# Minibinder design against ribonuclease VapC

The target is ribonuclease VapC from Cyanobacteriota.

Target sequence: MDALMRLLLDTNVLIDVLKGETTARDWLEEQQQPAVSVITWIEVLVGCRTAESQTVEAWLDSFERLSLDRDVARESVQARRRHGLKVPEAIILATARCHGLALATRNSKDFPLSLGDVLHPYSL

Starting binder sequence: MVTSIQYIMLYVFIRKAERNGAPHEEIRAEARRILELMESGEASDEELEEIMNEFLEEVRARR

Predicted starting complex, target first:
């Protein structure tokens, strides 16, 4: 089944939505069953105000959260070695790769399209 | 206007209603009603949560 590509959402996409960027919101609404890494889950919650934490967490729980298991951890080591990514970014890319997902991100510096499993969803 | 928190509240509500097996037309109608309340400013976030929870409880009770 190559017709639909499920995406792993990077942190910056979710932050755009929380900041009220209509481009990000419209884009996200078109995605079927998007996933998030544990890194992105943590990063979004660290950045939110205490009064908003329960609502933001419920929102994050509406996505599929993919675990940092042994396979993802091992692939993270390889992603770090091959691409020079810092460990959080290596885990994000590895999470996508282990699950056959493309990574949706605006971070073109760490995640250029040349990686082959990255999508740059929109420009702000 | 709809705040970012209101936006994600509505997003979560729709996903919960789908998970609870509500017919799509019922979800769409209730989501539109909630959106109109958000846009008008007539309901507080607490009141919006009560409306959402009442709908979700009614759907779950039918299962």
């Amino acid at each position: 089944m190559d017709a639909l590509m499920r995406l792993l959402l990077d942190t910056n996409v979710l932050i755009d939505v929380l900041k009220g960027e209509t481009t990000a919101r419209d884009w996200l609404e078109e995605q079927q069953q998007p996933a998030v890494s544990v890194i992105t889950w943590i990063e979004v919650l660290v950045g939110c105000r205490t009064a908003e934490s329960q609502t933001v967490e419920a929102w994050l729980d509406s996505f599929e959260r993919l675990s940092l298991d042994r396979d993802v951890a091992r692939e993270s080591v390889q992603a770090r070695r091959r691409h020079g990514l810092k460990v959080p970014e290596a885990i994000i890319l590895a999470t996508a790769r282990c699950h056959g997902l493309a990574l949706a991100t605006r971070n073109s510096k760490d995640f250029p399209l040349s990686l082959g499993d990255v999508l740059h969803p929109y420009s702000l | 206007m709809v705040t970012s928190i209101q936006y994600i509240m509505l997003y979560v509500f729709i996903r919960k209603a789908e998970r609870n097996g509500a017919p799509h037309e019922e979800i769409r109608a209730e989501a539109r009603r909630i959106l109109e309340l958000m846009e008008s400013g007539e309901a507080s976030d607490e009141e919006l949560e009560e409306i959402m929870n009442e709908f979700l409880e009614e759907v779950r009770a039918r299962r």

All structures and outcomes here reflect a computational prediction of the interface, not a laboratory measurement.

Trial 1. Aspartate in place of the binder's Asn53 has a neutral predicted effect, and the parent sequence (the best design so far) stays unchanged. Neither side chain at this helix 3 position keeps contact with the target, which may be why the added charge matters little.

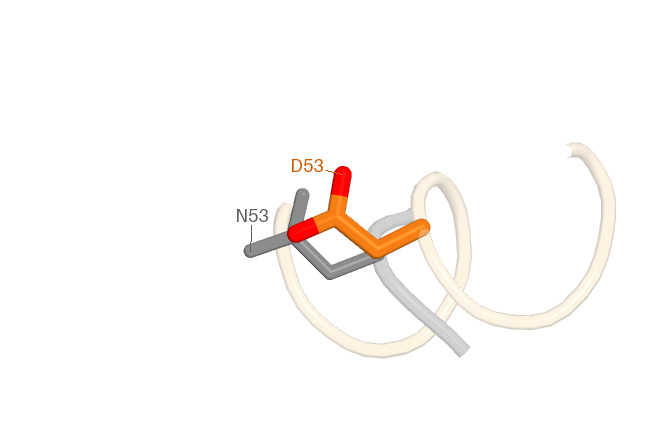
Aspartate (orange) in place of Asn53 (gray), with no target residues, blue in other close-ups, near enough to draw. In every panel, a dashed line is a polar contact in that particular model; the text counts only contacts that most of the models share.

Trial 2. With valine in place of Ile8 in helix 1, the predicted effect is strongly negative. Isoleucine rests against the target's Leu18, Thr55, Val56 and Trp59, whereas the variant cannot be placed reliably. Losing even one carbon seems to leave this largely nonpolar patch underfilled.

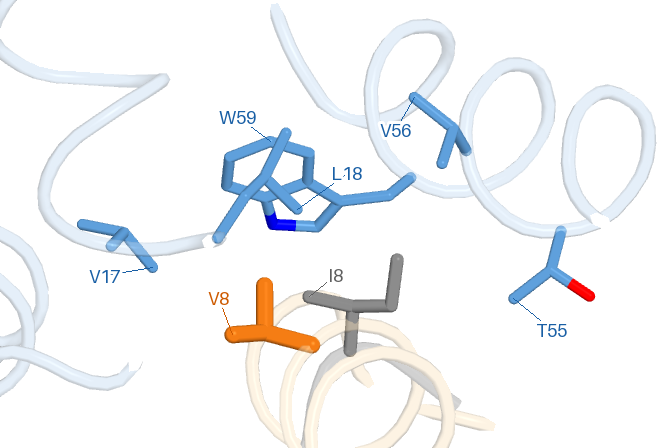
Valine in place of Ile8, with target Val17, Leu18, Thr55, Val56 and Trp59.

Trial 3. Tyrosine in place of Ala43 has a positive predicted effect and enters the parent sequence. This loop position has no lasting target contact before or after, so the contacts do not explain the gain.

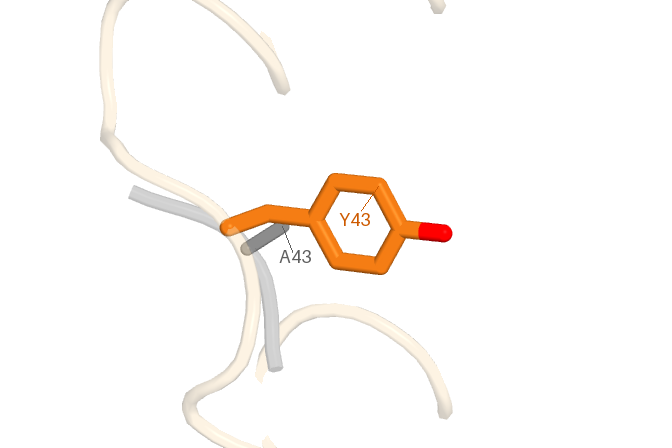
Tyrosine in place of Ala43, with no target residue near enough to draw.

Trial 4. For isoleucine in place of Ser4 in helix 1, the predicted effect is strongly negative. Serine lies against target Leu18 and hydrogen-bonds to its backbone and to target Arg25. The variant has no dependable pose, plausibly because isoleucine adds bulk and lacks the hydroxyl.

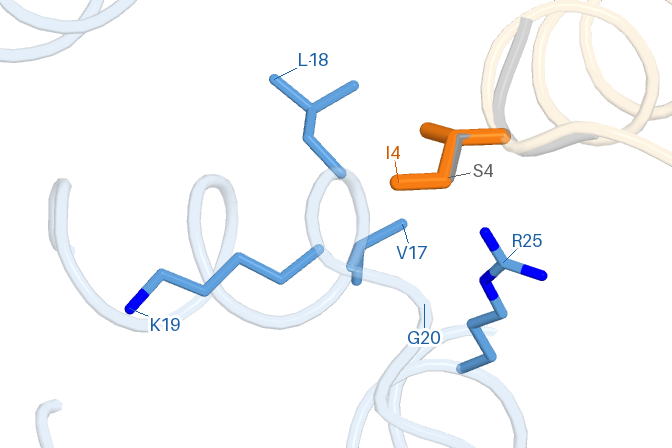
Isoleucine in place of Ser4, overlaid on the parent's pose, with target Leu18, Lys19 and Arg25.

Trial 5. Methionine in place of Ile5 and glutamate in place of Arg15, both in helix 1, have a strongly negative predicted effect. Ile5 sits against target Glu52 and Thr55 and Arg15 grazes target Gln31, but the variant's placement is uncertain. Either the lost branching or the charge reversal could be responsible.

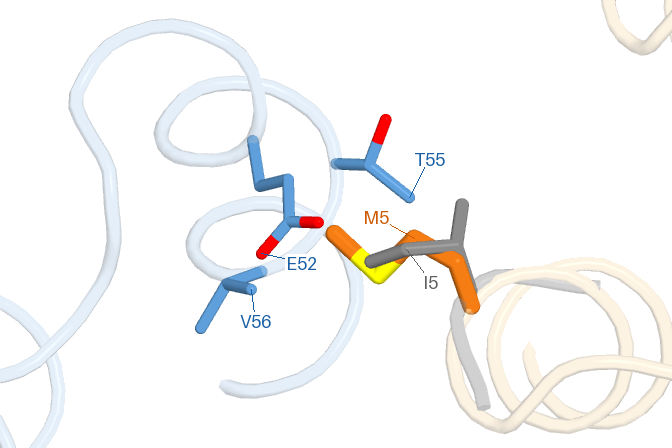
Methionine in place of Ile5, overlaid on the parent's pose, with target Glu52, Thr55 and Val56.

Trial 6. Tyrosine goes in place of Ile8, and the predicted effect is strongly negative. No reliable arrangement replaces isoleucine's fit between target Leu18 and Trp59. A large ring with a polar tip is probably the wrong shape for that space.

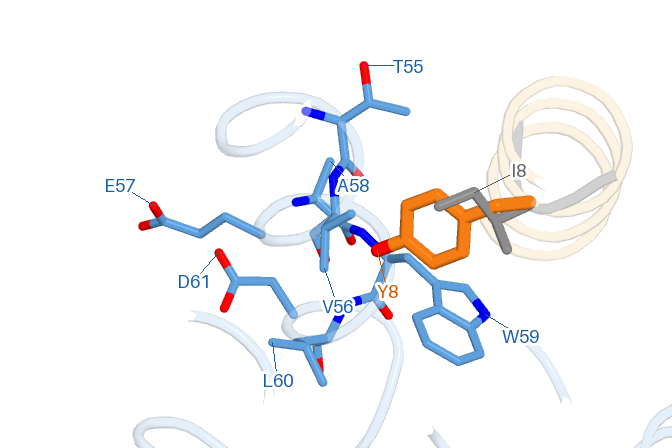
Tyrosine in place of Ile8, overlaid on the parent's pose, with target Thr55, Val56 and Trp59.

Trial 7. Threonine in place of Val12 in helix 1 has a strongly positive predicted effect and is carried forward. Valine leans on target Trp59, while threonine meets target Ala58. The binder's Arg15 also gains contact with target Ser62, and its Ile5 loses target Thr55. A similarly sized but more polar residue may let the helix settle differently.

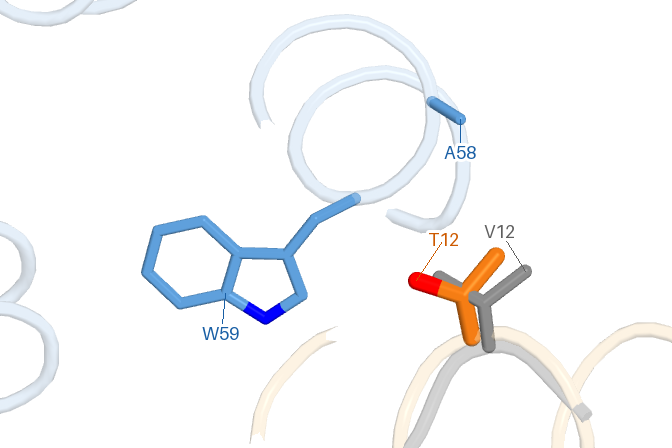
Threonine in place of Val12, with target Ala58 and Trp59.

Trial 8. Arginine in place of Tyr7 comes with lysine in place of Ile8, and the predicted effect is strongly negative. Tyr7, in helix 1, lies against target Val17 and Arg25 and hydrogen-bonds to Glu29, while Ile8 covers the adjoining patch. The variant has no clear pose. Burying charge is a likely cost, though neither substitution is isolated.

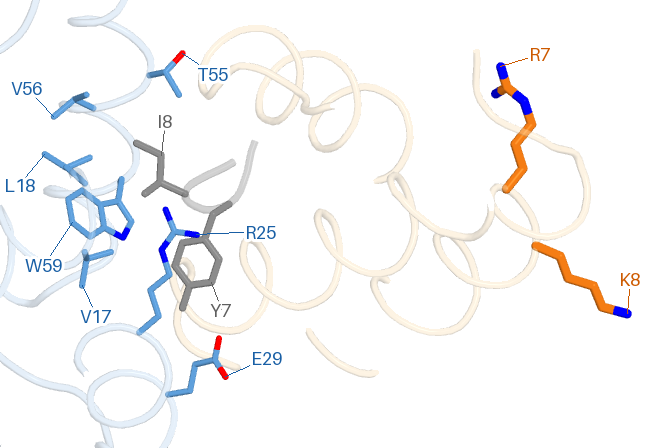
Arginine and lysine in place of Tyr7 and Ile8, overlaid on the parent's pose, with target Leu18, Arg25, Glu29 and Trp59.

Trial 9. With asparagine in place of Tyr7, the predicted effect is negative. Asparagine still touches target Arg25 but loses Val17 and Glu29, apparently lacking the ring's reach. The binder's Ser4 also loses its hydrogen bond to Arg25, and a new contact between binder Thr12 and target Trp59 does not compensate.

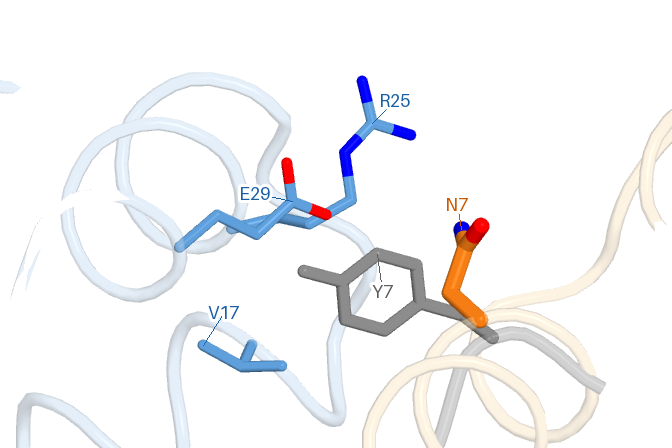
Asparagine in place of Tyr7, with target Val17, Arg25 and Glu29.

Trial 10. Tyrosine in place of Glu49 in helix 3 is neutral in predicted effect and is not kept. It hydrogen-bonds to target Thr55, where glutamate has no consistent contact. An extra hydrogen bond away from the main contact helix need not improve a design.

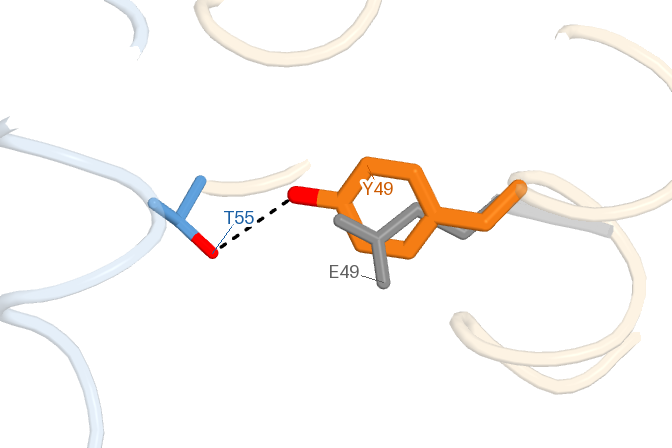
Tyrosine in place of Glu49, with target Thr55.

Trial 11. Tryptophan in place of Tyr7 and alanine in place of His24 have a positive predicted effect, and both join the parent sequence. Tryptophan gives up the hydrogen bond to target Glu29 but spreads across Val17, Arg25, Glu29 and now Leu28. Binder position 24, in helix 2, has no stable contact either way. The broader ring is a plausible cause, but the two substitutions are not tested separately.

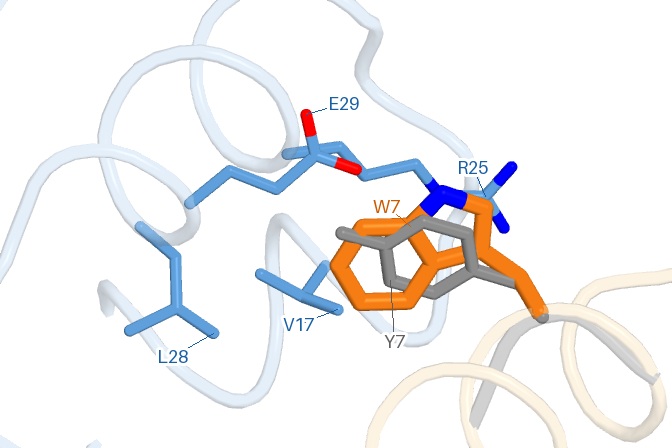
Tryptophan in place of Tyr7, with target Val17, Arg25, Leu28 and Glu29.

Trial 12. For phenylalanine in place of Ile8 with leucine in place of Tyr11, the predicted effect is strongly negative. Tyr11, a helical turn beyond Ile8, rests against target Leu28, Trp59 and Phe63, and the variant cannot be positioned with confidence. Crowding at position 8, lost aromatic packing at position 11, or both may be at fault.

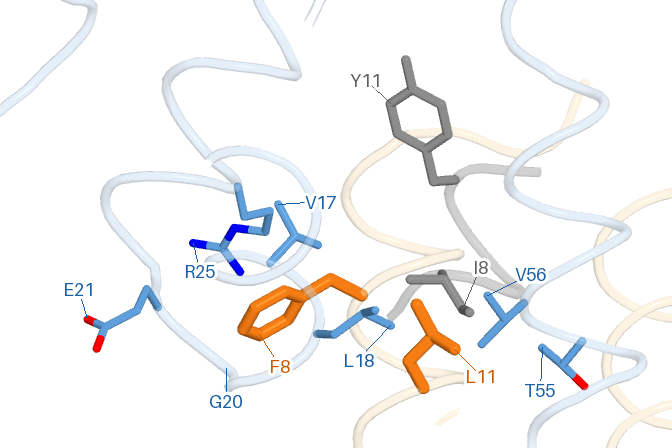
Phenylalanine and leucine in place of Ile8 and Tyr11, with target Val17, Leu18, Thr55 and Val56.

Trial 13. Valine in place of Ile8 and glutamine in place of Glu18 give a negative predicted effect. Valine retains target Trp59 but loses Leu18, Thr55 and Val56, while binder position 18 in helix 1 has no regular contact in either form. Together with trial 2, this suggests that valine is too small.

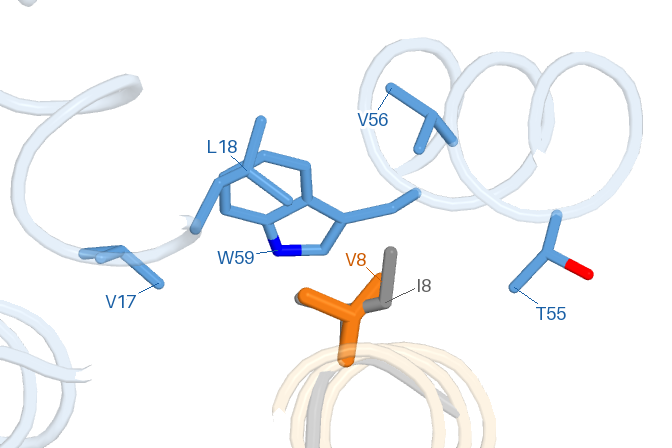
Valine in place of Ile8, with target Val17, Leu18, Thr55, Val56 and Trp59.

Trial 14. Isoleucine in place of Trp7 has a strongly negative predicted effect. Without the ring lying across target Val17, Arg25, Leu28 and Glu29, the pose becomes uncertain. Hydrophobicity alone seems insufficient where a broad, flat side chain fits.

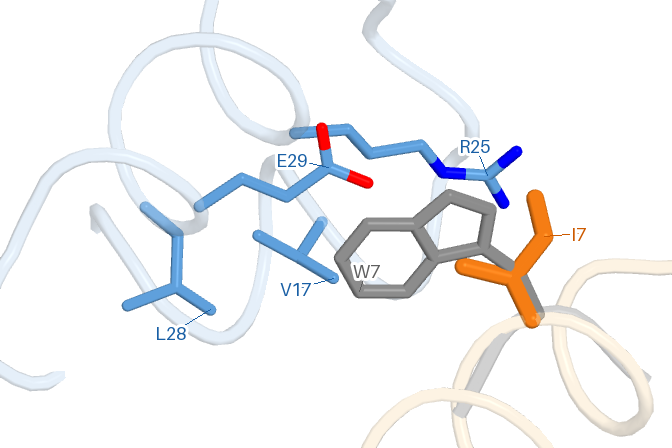
Isoleucine in place of Trp7, overlaid on the parent's pose, with target Val17, Arg25, Leu28 and Glu29.

Trial 15. With lysine in place of Arg15, the predicted effect is neutral, and arginine stays. Both lie against target Ser62, so either long, positively charged side chain appears to serve.

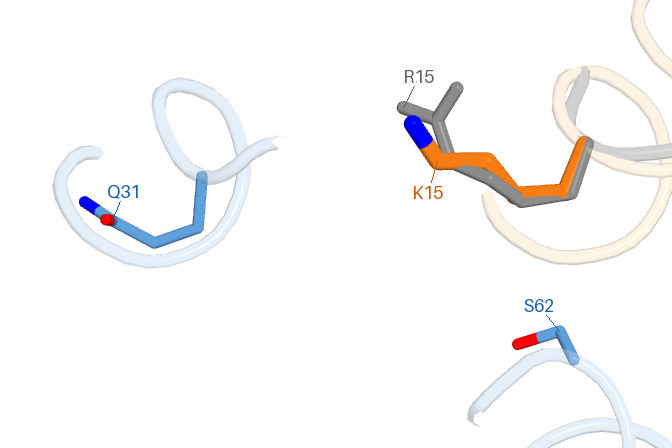
Lysine in place of Arg15, with target Gln31 and Ser62.

Trial 16. Alanine goes in place of both Trp7 and Arg19 in helix 1, with a strongly negative predicted effect. No trustworthy pose remains. Arg19 only brushes target Ser62, so losing tryptophan's packing around target Val17 and Leu28 is the likelier cause, though this trial cannot separate them.

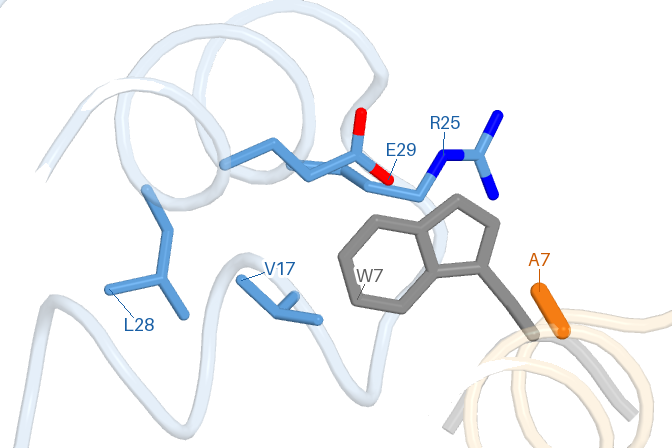
Alanine in place of Trp7, with target Val17, Arg25, Leu28 and Glu29.

Trial 17. For leucine in place of Arg15, the predicted effect is strongly negative. Arginine reaches target Ser62, whereas the variant has no well-defined placement. Since lysine is tolerated, length or positive charge may matter, although the Ser62 contact hardly explains so large a loss.

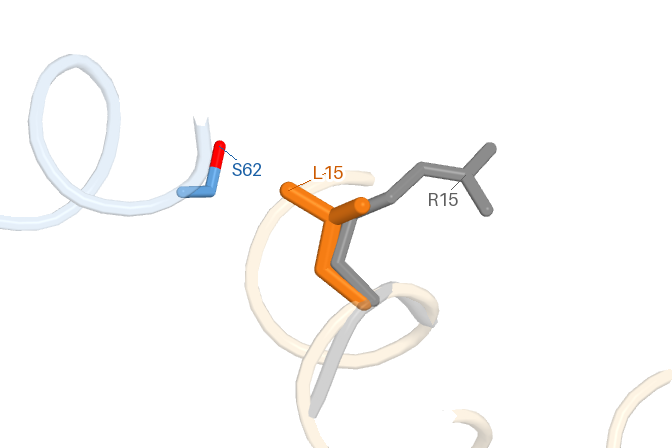
Leucine in place of Arg15, overlaid on the parent's pose, with target Ser62.

Trial 18. Arginine in place of both Tyr11 and Glu49 has a strongly negative predicted effect. Position 11 trades target Leu28, Trp59 and Phe63 for packing and a salt bridge with target Glu29. Position 49 goes from grazing target Thr55 to hydrogen-bonding with it. The polar contacts probably cannot repay the lost aromatic packing, though either substitution may contribute.

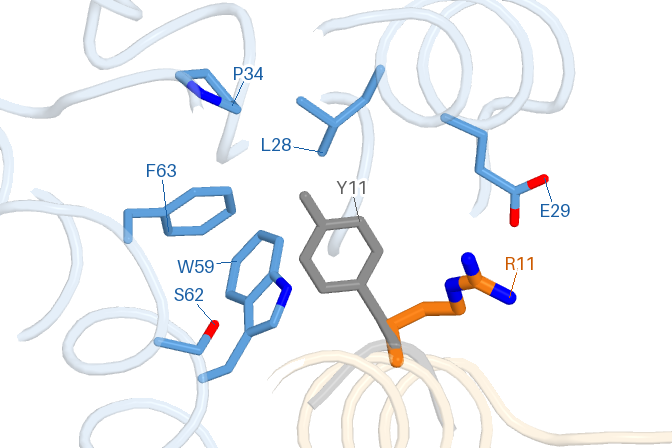
Arginine in place of Tyr11, with target Leu28, Glu29, Trp59 and Phe63.

Trial 19. With tyrosine in place of Thr12, the predicted effect is strongly negative. Threonine only skims target Ala58 and Trp59 in this parent sequence. Tyrosine presses against both, and binder Tyr11 gains target Ser62. The added contacts do not explain the loss, but the bulk may disturb how the helix sits.

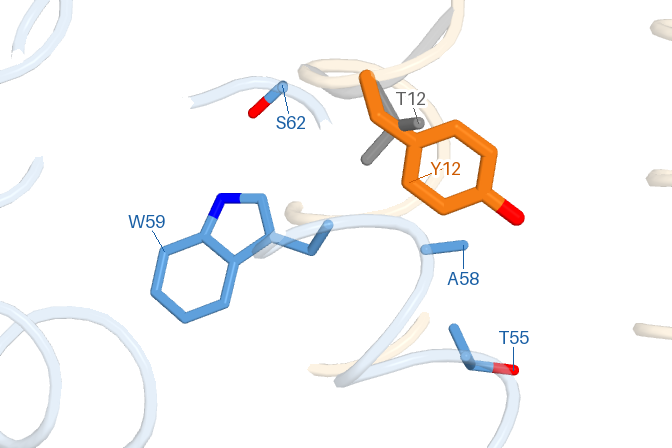
Tyrosine in place of Thr12, with target Thr55, Ala58, Trp59 and Ser62.

The best design carries tryptophan in place of Tyr7, threonine in place of Val12, alanine in place of His24 and tyrosine in place of Ala43. Relative to the start, the predicted effect is strongly positive, and the interface is modelled with confidence.

Final binder sequence: MVTSIQWIMLYTFIRKAERNGAPAEEIRAEARRILELMESGEYSDEELEEIMNEFLEEVRARR

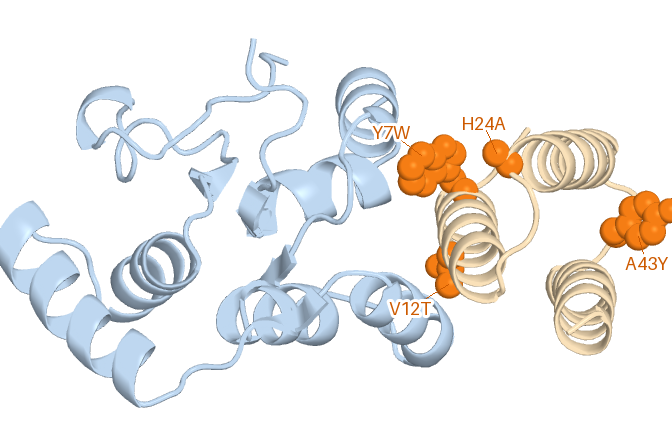
The final complex, with the target pale blue, the binder pale orange and side chains that differ from the start as orange spheres.

The predictions favor a binder whose first helix carries the interface, centered on positions 7, 8 and 11. Position 7 does best with a broad aromatic ring across target Val17, Arg25, Leu28 and Glu29. Position 8 favors isoleucine against target Leu18, Thr55, Val56 and Trp59. Tyrosine appears to suit position 11, against target Leu28, Trp59 and Phe63, although it is only ever replaced alongside another residue.

Around this core, the predictions favor a small hydrogen-bonding serine at position 4, threonine over valine or tyrosine at position 12, and arginine or lysine at position 15 beside target Ser62. The binder's Ile5 touches target Glu52 but is not tested alone. They disfavor removing the ring at position 7, shrinking or enlarging Ile8, and adding bulk at positions 4 or 12. Variants that put charge into the core also fare poorly, even when a salt bridge forms.